The binder covers a largely helical surface on an HTH luxR-type domain-containing protein from Streptomycetaceae. Tyrosines, leucines and valines give this patch a hydrophobic character, with charged side chains and stretches of loop around it.

The target sequence is: MSDRGGLAVVPDIPVPNWARELERVPLLSVREGQTFALLGAGWSNRRIALRLQVTERTVKAHVASILAKLQVESRLQAGLVALSYRHLYQSTVPGRVVAG

We start from this nanobody: QVQLVESGGGVVQPGRSLRLSCAASGSNGFKYEGGWYRQAPGKQRELVASINNFLLETNYADSVKGRFTISRDNSKNTMYLQMNSLKPEDTAVYYCYAQRVIFRGGYTAEEYDYWGQGTQVTVSS

Folding the sequences together gives this model.
Amino acid sequence: MSDRGGLAVVPDIPVPNWARELERVPLLSVREGQTFALLGAGWSNRRIALRLQVTERTVKAHVASILAKLQVESRLQAGLVALSYRHLYQSTVPGRVVAG
Amino acid sequence: QVQLVESGGGVVQPGRSLRLSCAASGSNGFKYEGGWYRQAPGKQRELVASINNFLLETNYADSVKGRFTISRDNSKNTMYLQMNSLKPEDTAVYYCYAQRVIFRGGYTAEEYDYWGQGTQVTVSS
């Protein structure tokens, strides 16, 4: 069986399971929660700091606390949990009807 | 348990502004989602505006978009609705609400809703 054109087949990557981490989201403070949401949007510390009107040092402290509270290994994982949180919220909490 | 108290309603002329306040007592009632519904006589209750701190999302009814602004003061555990360019059709009882959503194993949502008693807004000549 030859590999045509030298292109390897990329195997499916398992969908991450963040159930335990999602249960820990209530441990976040209000400011940590706002930072968490922006991590899920892929924002830099500088952009987060400007939006929340705090220093980058404060954002770094929030990120460290988020990692500890969610028990994740990295900023990237925290962002993935945040994205999962948004998706799950939108898919399982019925949207409130906006009257037209 | 969370208790919500609205204030700031009243009678105003068309084109004027009002600011509604909703103070929460108890454990951080607006940490997650909060917002305002309104109900005019003979009509169903409708969502006016909502804010979610963990999603950093705001939503507005089309009929109020551009005129109303929802905001929150975390230090006072208070949520606000700034209502500009008021029209007679904005006349209603305005209710604030708070919602907590907690996810448990298997991605199951548990929802807890809390409501204020309402404040009357009347826009008339």

Both chains are numbered sequentially, without antibody numbering. Every structure and every shift in binding here comes from computation, and none has been checked by experiment.

At the outset, the nanobody's CDR2 and CDR3 loops gather around target Tyr85 and Tyr89, while CDR1 reaches target Pro26 and Leu28. Mutations are always in the binder, and each mutant is compared with the template, the best design up to that point.

## Mutant 1

With Phe54Met/Tyr97Asp/Asp113Gly, predicted binding is reduced. In the template, Phe54 of CDR2 lies against target Val25, Leu28, Gly33 and Tyr85, whereas the two CDR3 positions make little or no contact. A flexible methionine may fill that hydrophobic site less well than a ring, but the mutant cannot be placed reliably, and any of the three mutations could be responsible.

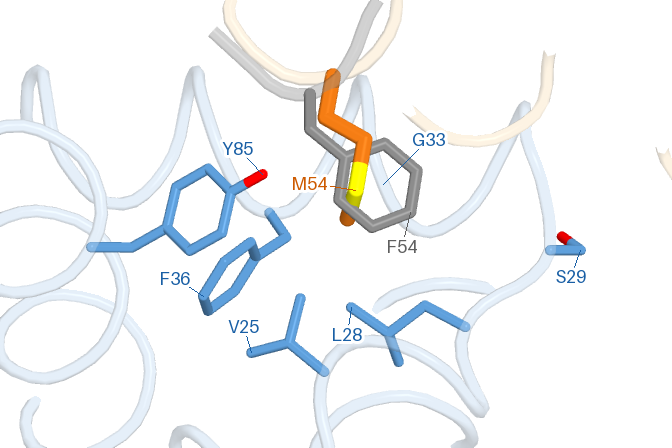
Phe54Met near target Val25, Leu28 and Tyr85, with the old side chain gray, the new one orange and target residues blue. Here and below, any dashes link polar atoms that lie close in one sampled model; the text counts only contacts that most of the models share.

## Mutant 2

Tyr32Phe/Leu56Phe greatly reduces predicted binding. Binder Tyr32, in CDR1, only grazes the target, while Leu56, in CDR2, rests on target Gln34, Ala37 and Leu38. A rigid ring might fit that helix face poorly, though the lost hydroxyl at 32 could also matter. The mutant's position is too uncertain to tell.

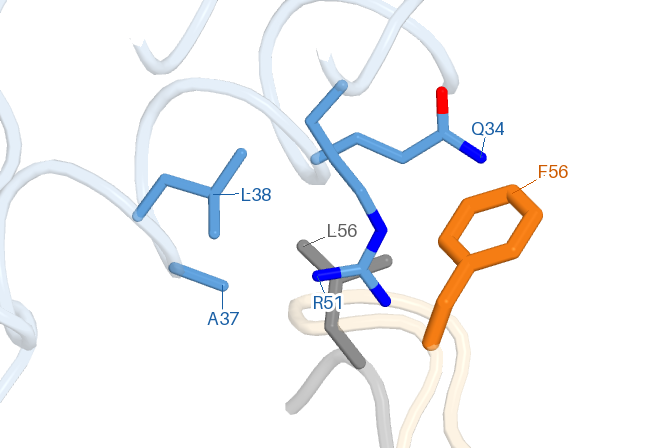
Leu56Phe, laid onto the template's pose, beside target Gln34, Ala37 and Leu38.

## Mutant 3

Predicted binding is reduced for Lys31Glu/Leu55Glu/Ala109Tyr. Binder Lys31 had hydrogen-bonded to the backbone of target Pro26 and Leu28, which glutamate cannot do as a donor. Binder Leu55 had nestled among target Tyr85, Arg86 and Tyr89, where burying a charge may be costly, and Ala109 was peripheral. No dependable pose emerges to test these ideas.

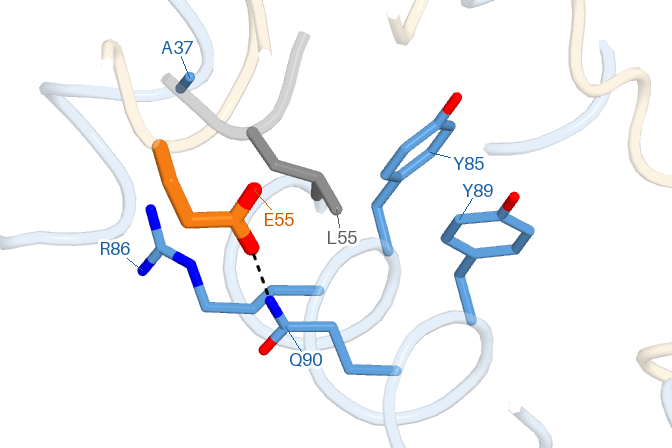
Leu55Glu with target Tyr85, Arg86 and Tyr89.

## Mutant 4

Phe54Met/Phe103Pro/Gly105Asp also reduces predicted binding. Besides the CDR2 ring, it removes the CDR3 ring that covers target Tyr85, Leu88 and Tyr89. Binder Gly105 had made a backbone hydrogen bond to target Glu23, and an aspartate there might be repelled. The new arrangement is unresolved, so these remain inferences.

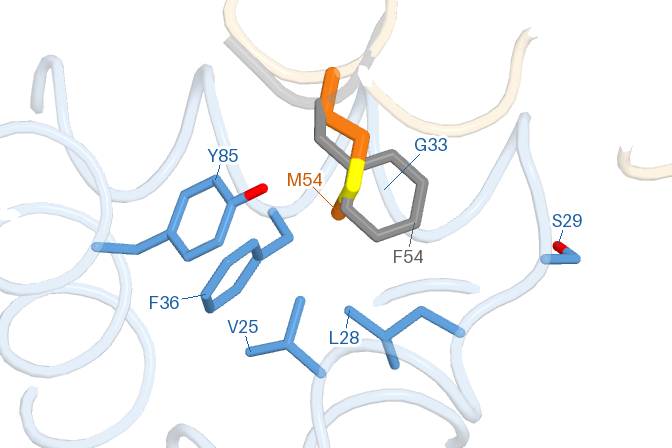
Phe54Met among target Val25, Leu28, Gly33 and Tyr85.

## Mutant 5

For Tyr32Met/Gly106Ser, predicted binding is reduced. Binder Tyr32 had only skimmed target Pro26 and Tyr85, and binder Gly106 had skimmed target Ala19. Such light contacts do not explain the loss, and the mutant has no trustworthy pose. One possibility is that CDR3 needs glycine's backbone freedom.

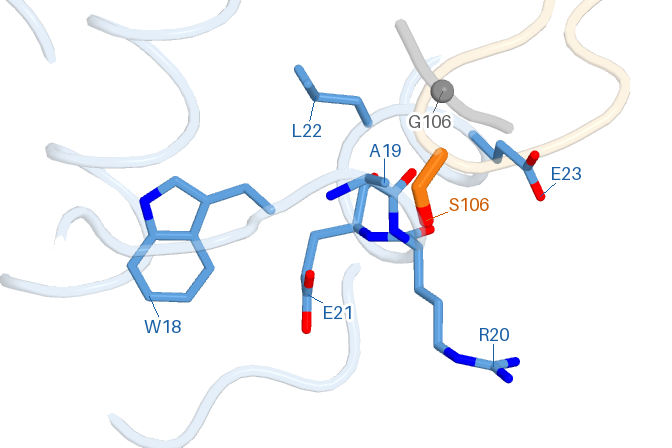
Gly106Ser, superposed on the template's pose, near target Ala19, Leu22 and Glu23.

## Mutant 6

Asn52Leu/Phe54Asn leaves predicted binding sharply reduced. Binder Asn52 had hydrogen-bonded to target Tyr89, a bond that a leucine side chain cannot make, while position 54 trades its hydrophobic ring for a small amide. Each position plausibly gets the opposite of the chemistry it needs, although the complex cannot be modelled with confidence.

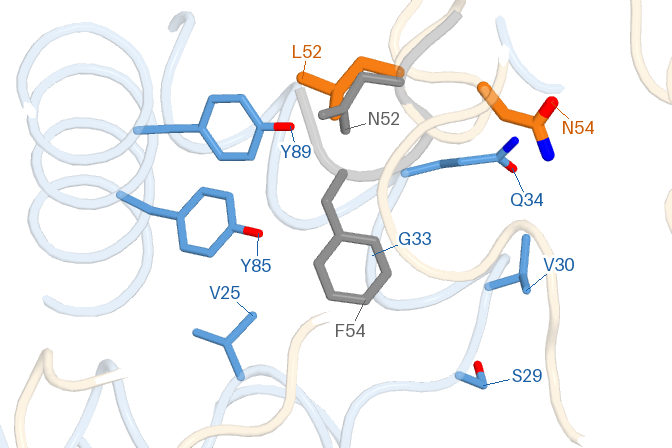
Asn52Leu/Phe54Asn, overlaid on the template's pose, with target Val25, Tyr85 and Tyr89.

## Mutant 7

With Gly34Thr/Tyr107Arg, predicted binding is improved, and this becomes the template. Binder Tyr107 had hydrogen-bonded to target Asn17 and Trp18 and leaned on Ala19, Leu22 and Leu88. The arginine makes only glancing contacts, and position 34 has no lasting contact before or after.

Elsewhere, binder Asn53 gains a hydrogen bond to the backbone of target Val30, and binder Phe103 reaches target Val93. Binder Glu33 loses its salt bridge to target Arg96, and binder Leu56 leaves target Ala37. The contacts do not readily explain the gain, but Tyr107's many interactions appear dispensable.

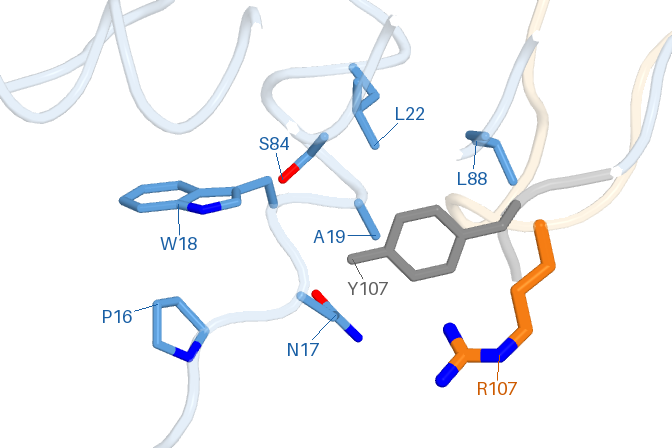
Tyr107Arg beside target Asn17, Trp18, Ala19, Leu22 and Leu88.

## Mutant 8

Predicted binding is greatly reduced by Glu57Arg/Gln99Glu/Phe103Leu. Binder Glu57 had formed a salt bridge with target Arg86, so the reversal could bring like charges together. Binder Gln99, which had hydrogen-bonded to target Tyr89, becomes charged, and the ring at 103 gives way to a smaller side chain. All could hurt, but the pose is unreliable.

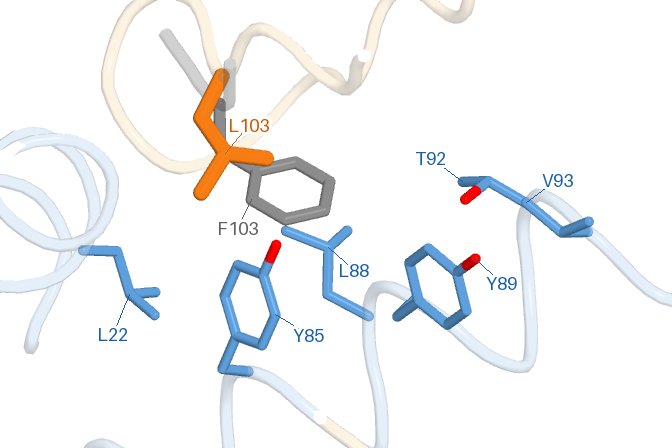
Phe103Leu with target Tyr85, Leu88, Tyr89 and Val93.

## Mutant 9

Lys31Asn/Tyr97Phe reduces predicted binding. The shorter asparagine loses the lysine's bonds to the backbone of target Pro26 and Leu28, while position 97 stays clear of the target. The binder shifts, and the backbone of its Phe30 takes over those partners. However, binder Glu33 and Asn52 lose their hydrogen bonds to target Tyr89, and binder Asn53 its bond to target Val30, which may outweigh the gain.

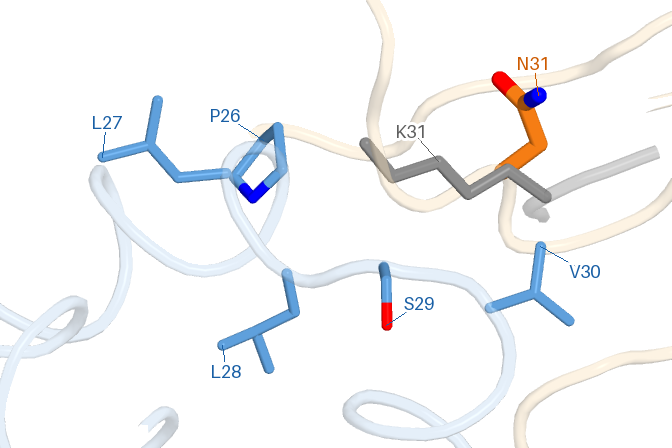
Lys31Asn near target Pro26, Leu28 and Val30.

## Mutant 10

Gly29Ser/Tyr32Val/Ile102Thr greatly improves predicted binding and is carried forward. Where binder Tyr32 had merely brushed target Pro26, the compact valine sits against target Tyr89. The new serine and threonine make only light contacts, both near target Pro26.

Binder Lys31 gives up its backbone partners, and binder Glu33 its bond to target Tyr89. Binder Phe30 now rests on target Pro26 and pairs, backbone to backbone, with Pro26 and Leu28. That pairing also appeared in mutant 9, so it is not enough alone. A small branched residue at 32 may let CDR1 seat better, but the three mutations share the credit.

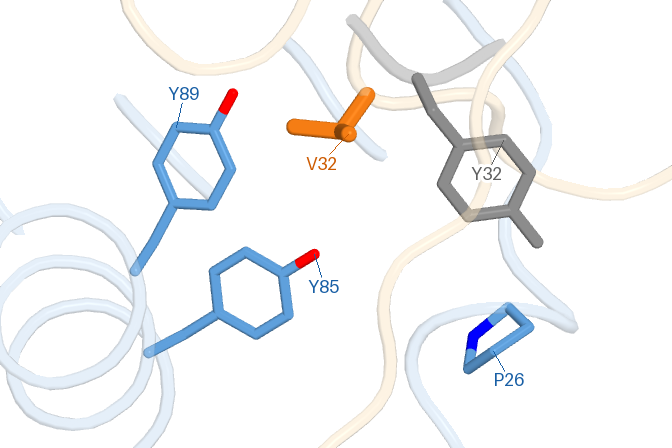
Tyr32Val with target Pro26, Tyr85 and Tyr89.

## Mutant 11

With Gly105Ile/Gly106Leu/Ala109Leu, predicted binding is strongly reduced. Binder Leu106 gains contact with target Ala19, but position 105 loses its backbone bond to target Glu23, and position 109 drifts away. The whole binder moves, and its Phe30 loses the backbone pairing as Lys31 reclaims those partners. Bulk in this CDR3 stretch seems to disturb even CDR1.

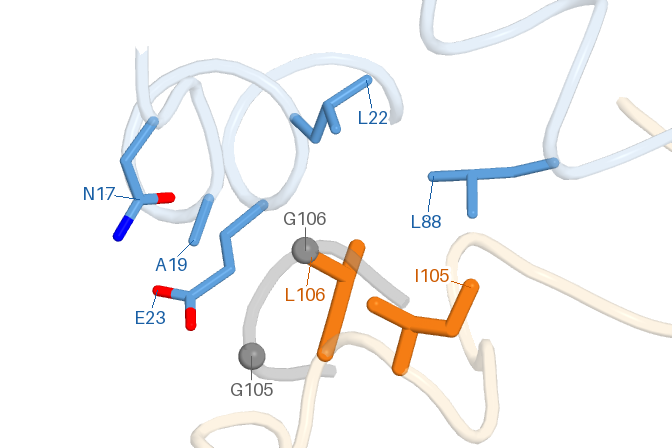
Gly105Ile/Gly106Leu near target Ala19, Leu22, Glu23 and Leu88.

## Mutant 12

Predicted binding is improved with Ser29Gly/Lys31Leu/Arg100Lys, which becomes the template. Binder Lys31 had been left without a stable partner, and leucine now gives target Val30 a hydrophobic neighbour. The restored glycine stays in light contact, while position 100 loses its contact with target Pro26. The leucine is an appealing explanation, though it is not tested alone.

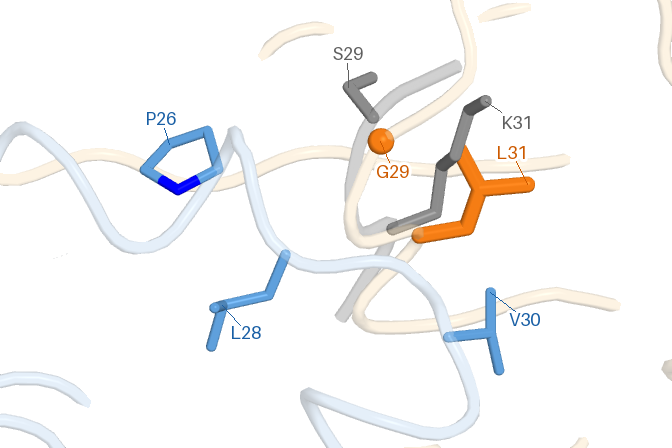
Ser29Gly/Lys31Leu beside target Pro26, Leu28 and Val30.

## Mutant 13

Leu31Ile/Tyr97Arg/Asp113Ser reduces predicted binding. Isoleucine branches closer to the backbone than leucine and only just reaches target Val30. Meanwhile, the new arginine comes near target Arg96, and the aspartate that had brushed that residue is gone. Looser packing, less favorable charge or both could account for the result.

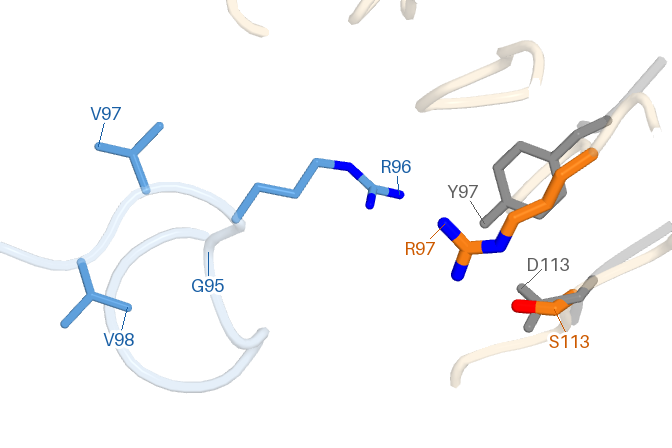
Tyr97Arg/Asp113Ser near target Arg96 and Val98.

## Mutant 14

For Gly29Phe/Val32Tyr/Phe103Tyr, predicted binding is heavily reduced. Binder Gly29 had lain close to the target loop around Leu28, Val32 against target Tyr89, and Phe103 over target Tyr85, Leu88 and Tyr89. Every replacement is larger, so crowding is plausible, but there is no credible pose in which to check.

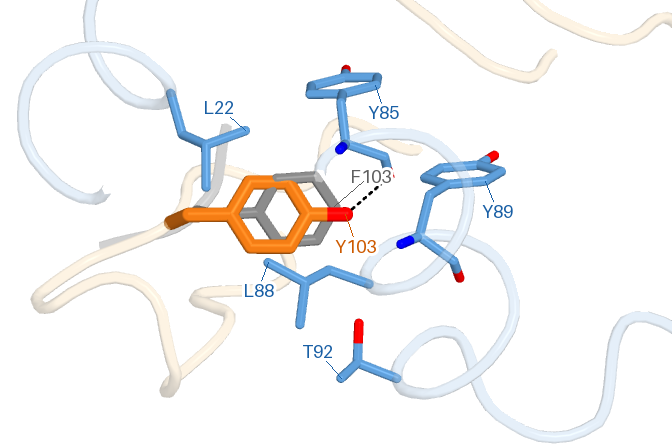
Phe103Tyr with target Tyr85, Leu88 and Tyr89.

## Mutant 15

Phe30Leu/Val32Phe/Ala109Thr greatly reduces predicted binding. By now, binder Phe30 fills a site lined by target Val25, Pro26, Leu28, Val30 and Gly33, which leucine may underfill. Position 32 again receives a ring, and position 109, against target Thr92, grows too. With the binder's placement in doubt, we cannot separate these effects.

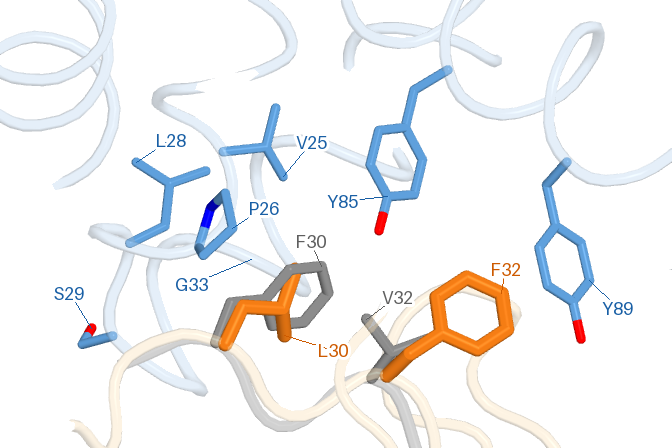
Phe30Leu/Val32Phe among target Val25, Pro26, Leu28 and Tyr89.

## Mutant 16

Predicted binding is markedly reduced with Phe30Tyr/Phe54Asn/Val101Phe. Binder Tyr30 keeps the backbone pairing, and Phe101 spreads from target Tyr89 onto Tyr85, Thr92 and Val93. Binder Glu111 even gains a salt bridge to target Arg96.

However, binder Phe54 had come to lie against target Phe36, Ala37, Tyr85 and Arg86, and asparagine abandons Phe36 and Ala37. Losing that hydrophobic cover, or burying a hydroxyl at 30, may cost more than the added contacts return.

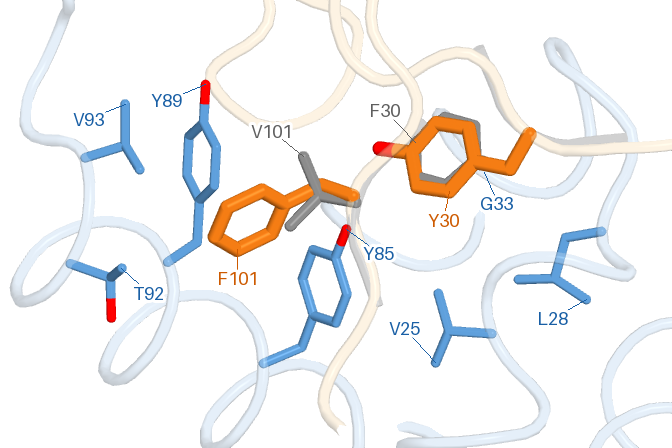
Phe30Tyr/Val101Phe with target Val25, Leu28, Tyr85, Tyr89 and Val93.

## Mutant 17

Arg107Gln/Asp113Ser leaves predicted binding essentially unchanged, and the template stays. Glutamine grazes target Leu88 just as arginine did, and serine drops a faint contact with target Arg96. Neither charge seems important, which suggests that the loss in mutant 13 owes more to its other mutations.

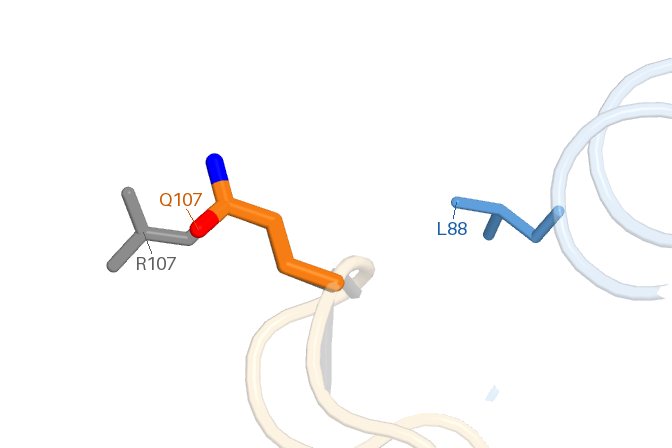
Arg107Gln beside target Leu88.

## Mutant 18

With Phe103Gly/Gly106Thr, predicted binding is greatly reduced. Binder Gly103 makes a backbone hydrogen bond with target Leu22, and Thr106 meets target Ala19. But the ring over target Tyr85, Leu88 and Tyr89 is gone, as is the bond from binder Gly105 to target Glu23. New contacts from binder Val101 and Ala109 apparently cannot compensate.

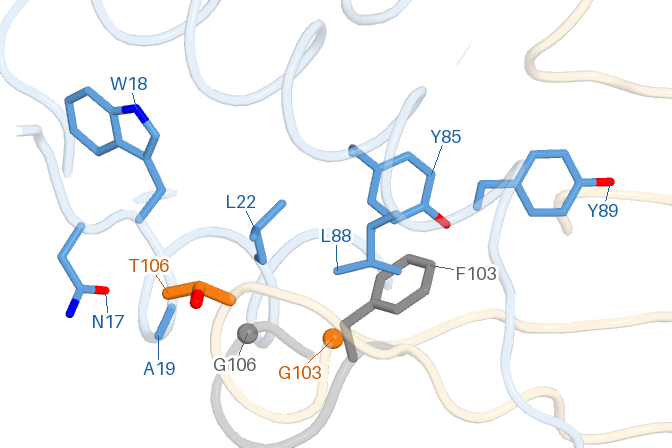
Phe103Gly/Gly106Thr near target Ala19, Leu22, Tyr85, Leu88 and Tyr89.

## The resulting design

The best design overall is mutant 12, which carries Lys31Leu/Tyr32Val/Gly34Thr/Arg100Lys/Ile102Thr/Tyr107Arg relative to the start. Its predicted binding is greatly improved, and its interface is modelled with confidence.

Its sequence is: QVQLVESGGGVVQPGRSLRLSCAASGSNGFLVETGWYRQAPGKQRELVASINNFLLETNYADSVKGRFTISRDNSKNTMYLQMNSLKPEDTAVYYCYAQKVTFRGGRTAEEYDYWGQGTQVTVSS

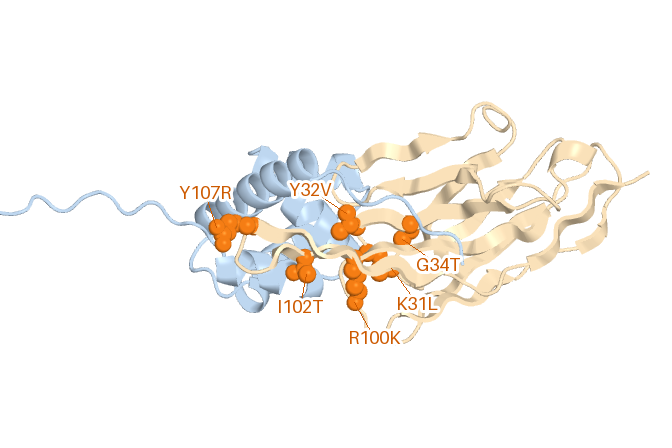
The final complex, with the target pale blue, the binder pale orange and side chains that differ from the start as orange spheres.

## What this target wants

The predictions favor three phenylalanines on the binder. Phe30 fills the site by target Val25 and Leu28 and pairs with the backbone there, Phe54 lies against target Phe36, Ala37, Tyr85 and Arg86, and Phe103 covers target Tyr85, Leu88 and Tyr89. Every mutant that replaces one fares worse, though always with other mutations present.

Around target Tyr89, they favor aliphatic side chains at binder positions 32, 55 and 101, with a hydrogen bond from binder Asn52. Binder Leu31 suits target Val30, and binder Leu56 suits target Leu38. The glycines at 105 and 106 are best kept, with the first bonding to target Glu23, while positions 107 and 113 appear more tolerant.

The predictions argue against large residues at 32, added bulk at 105 and 106, and polar replacements for the hydrophobic residues of CDR2. On this surface, they reward well-seated loops and closely fitting hydrophobic side chains more than extra contacts at the edge.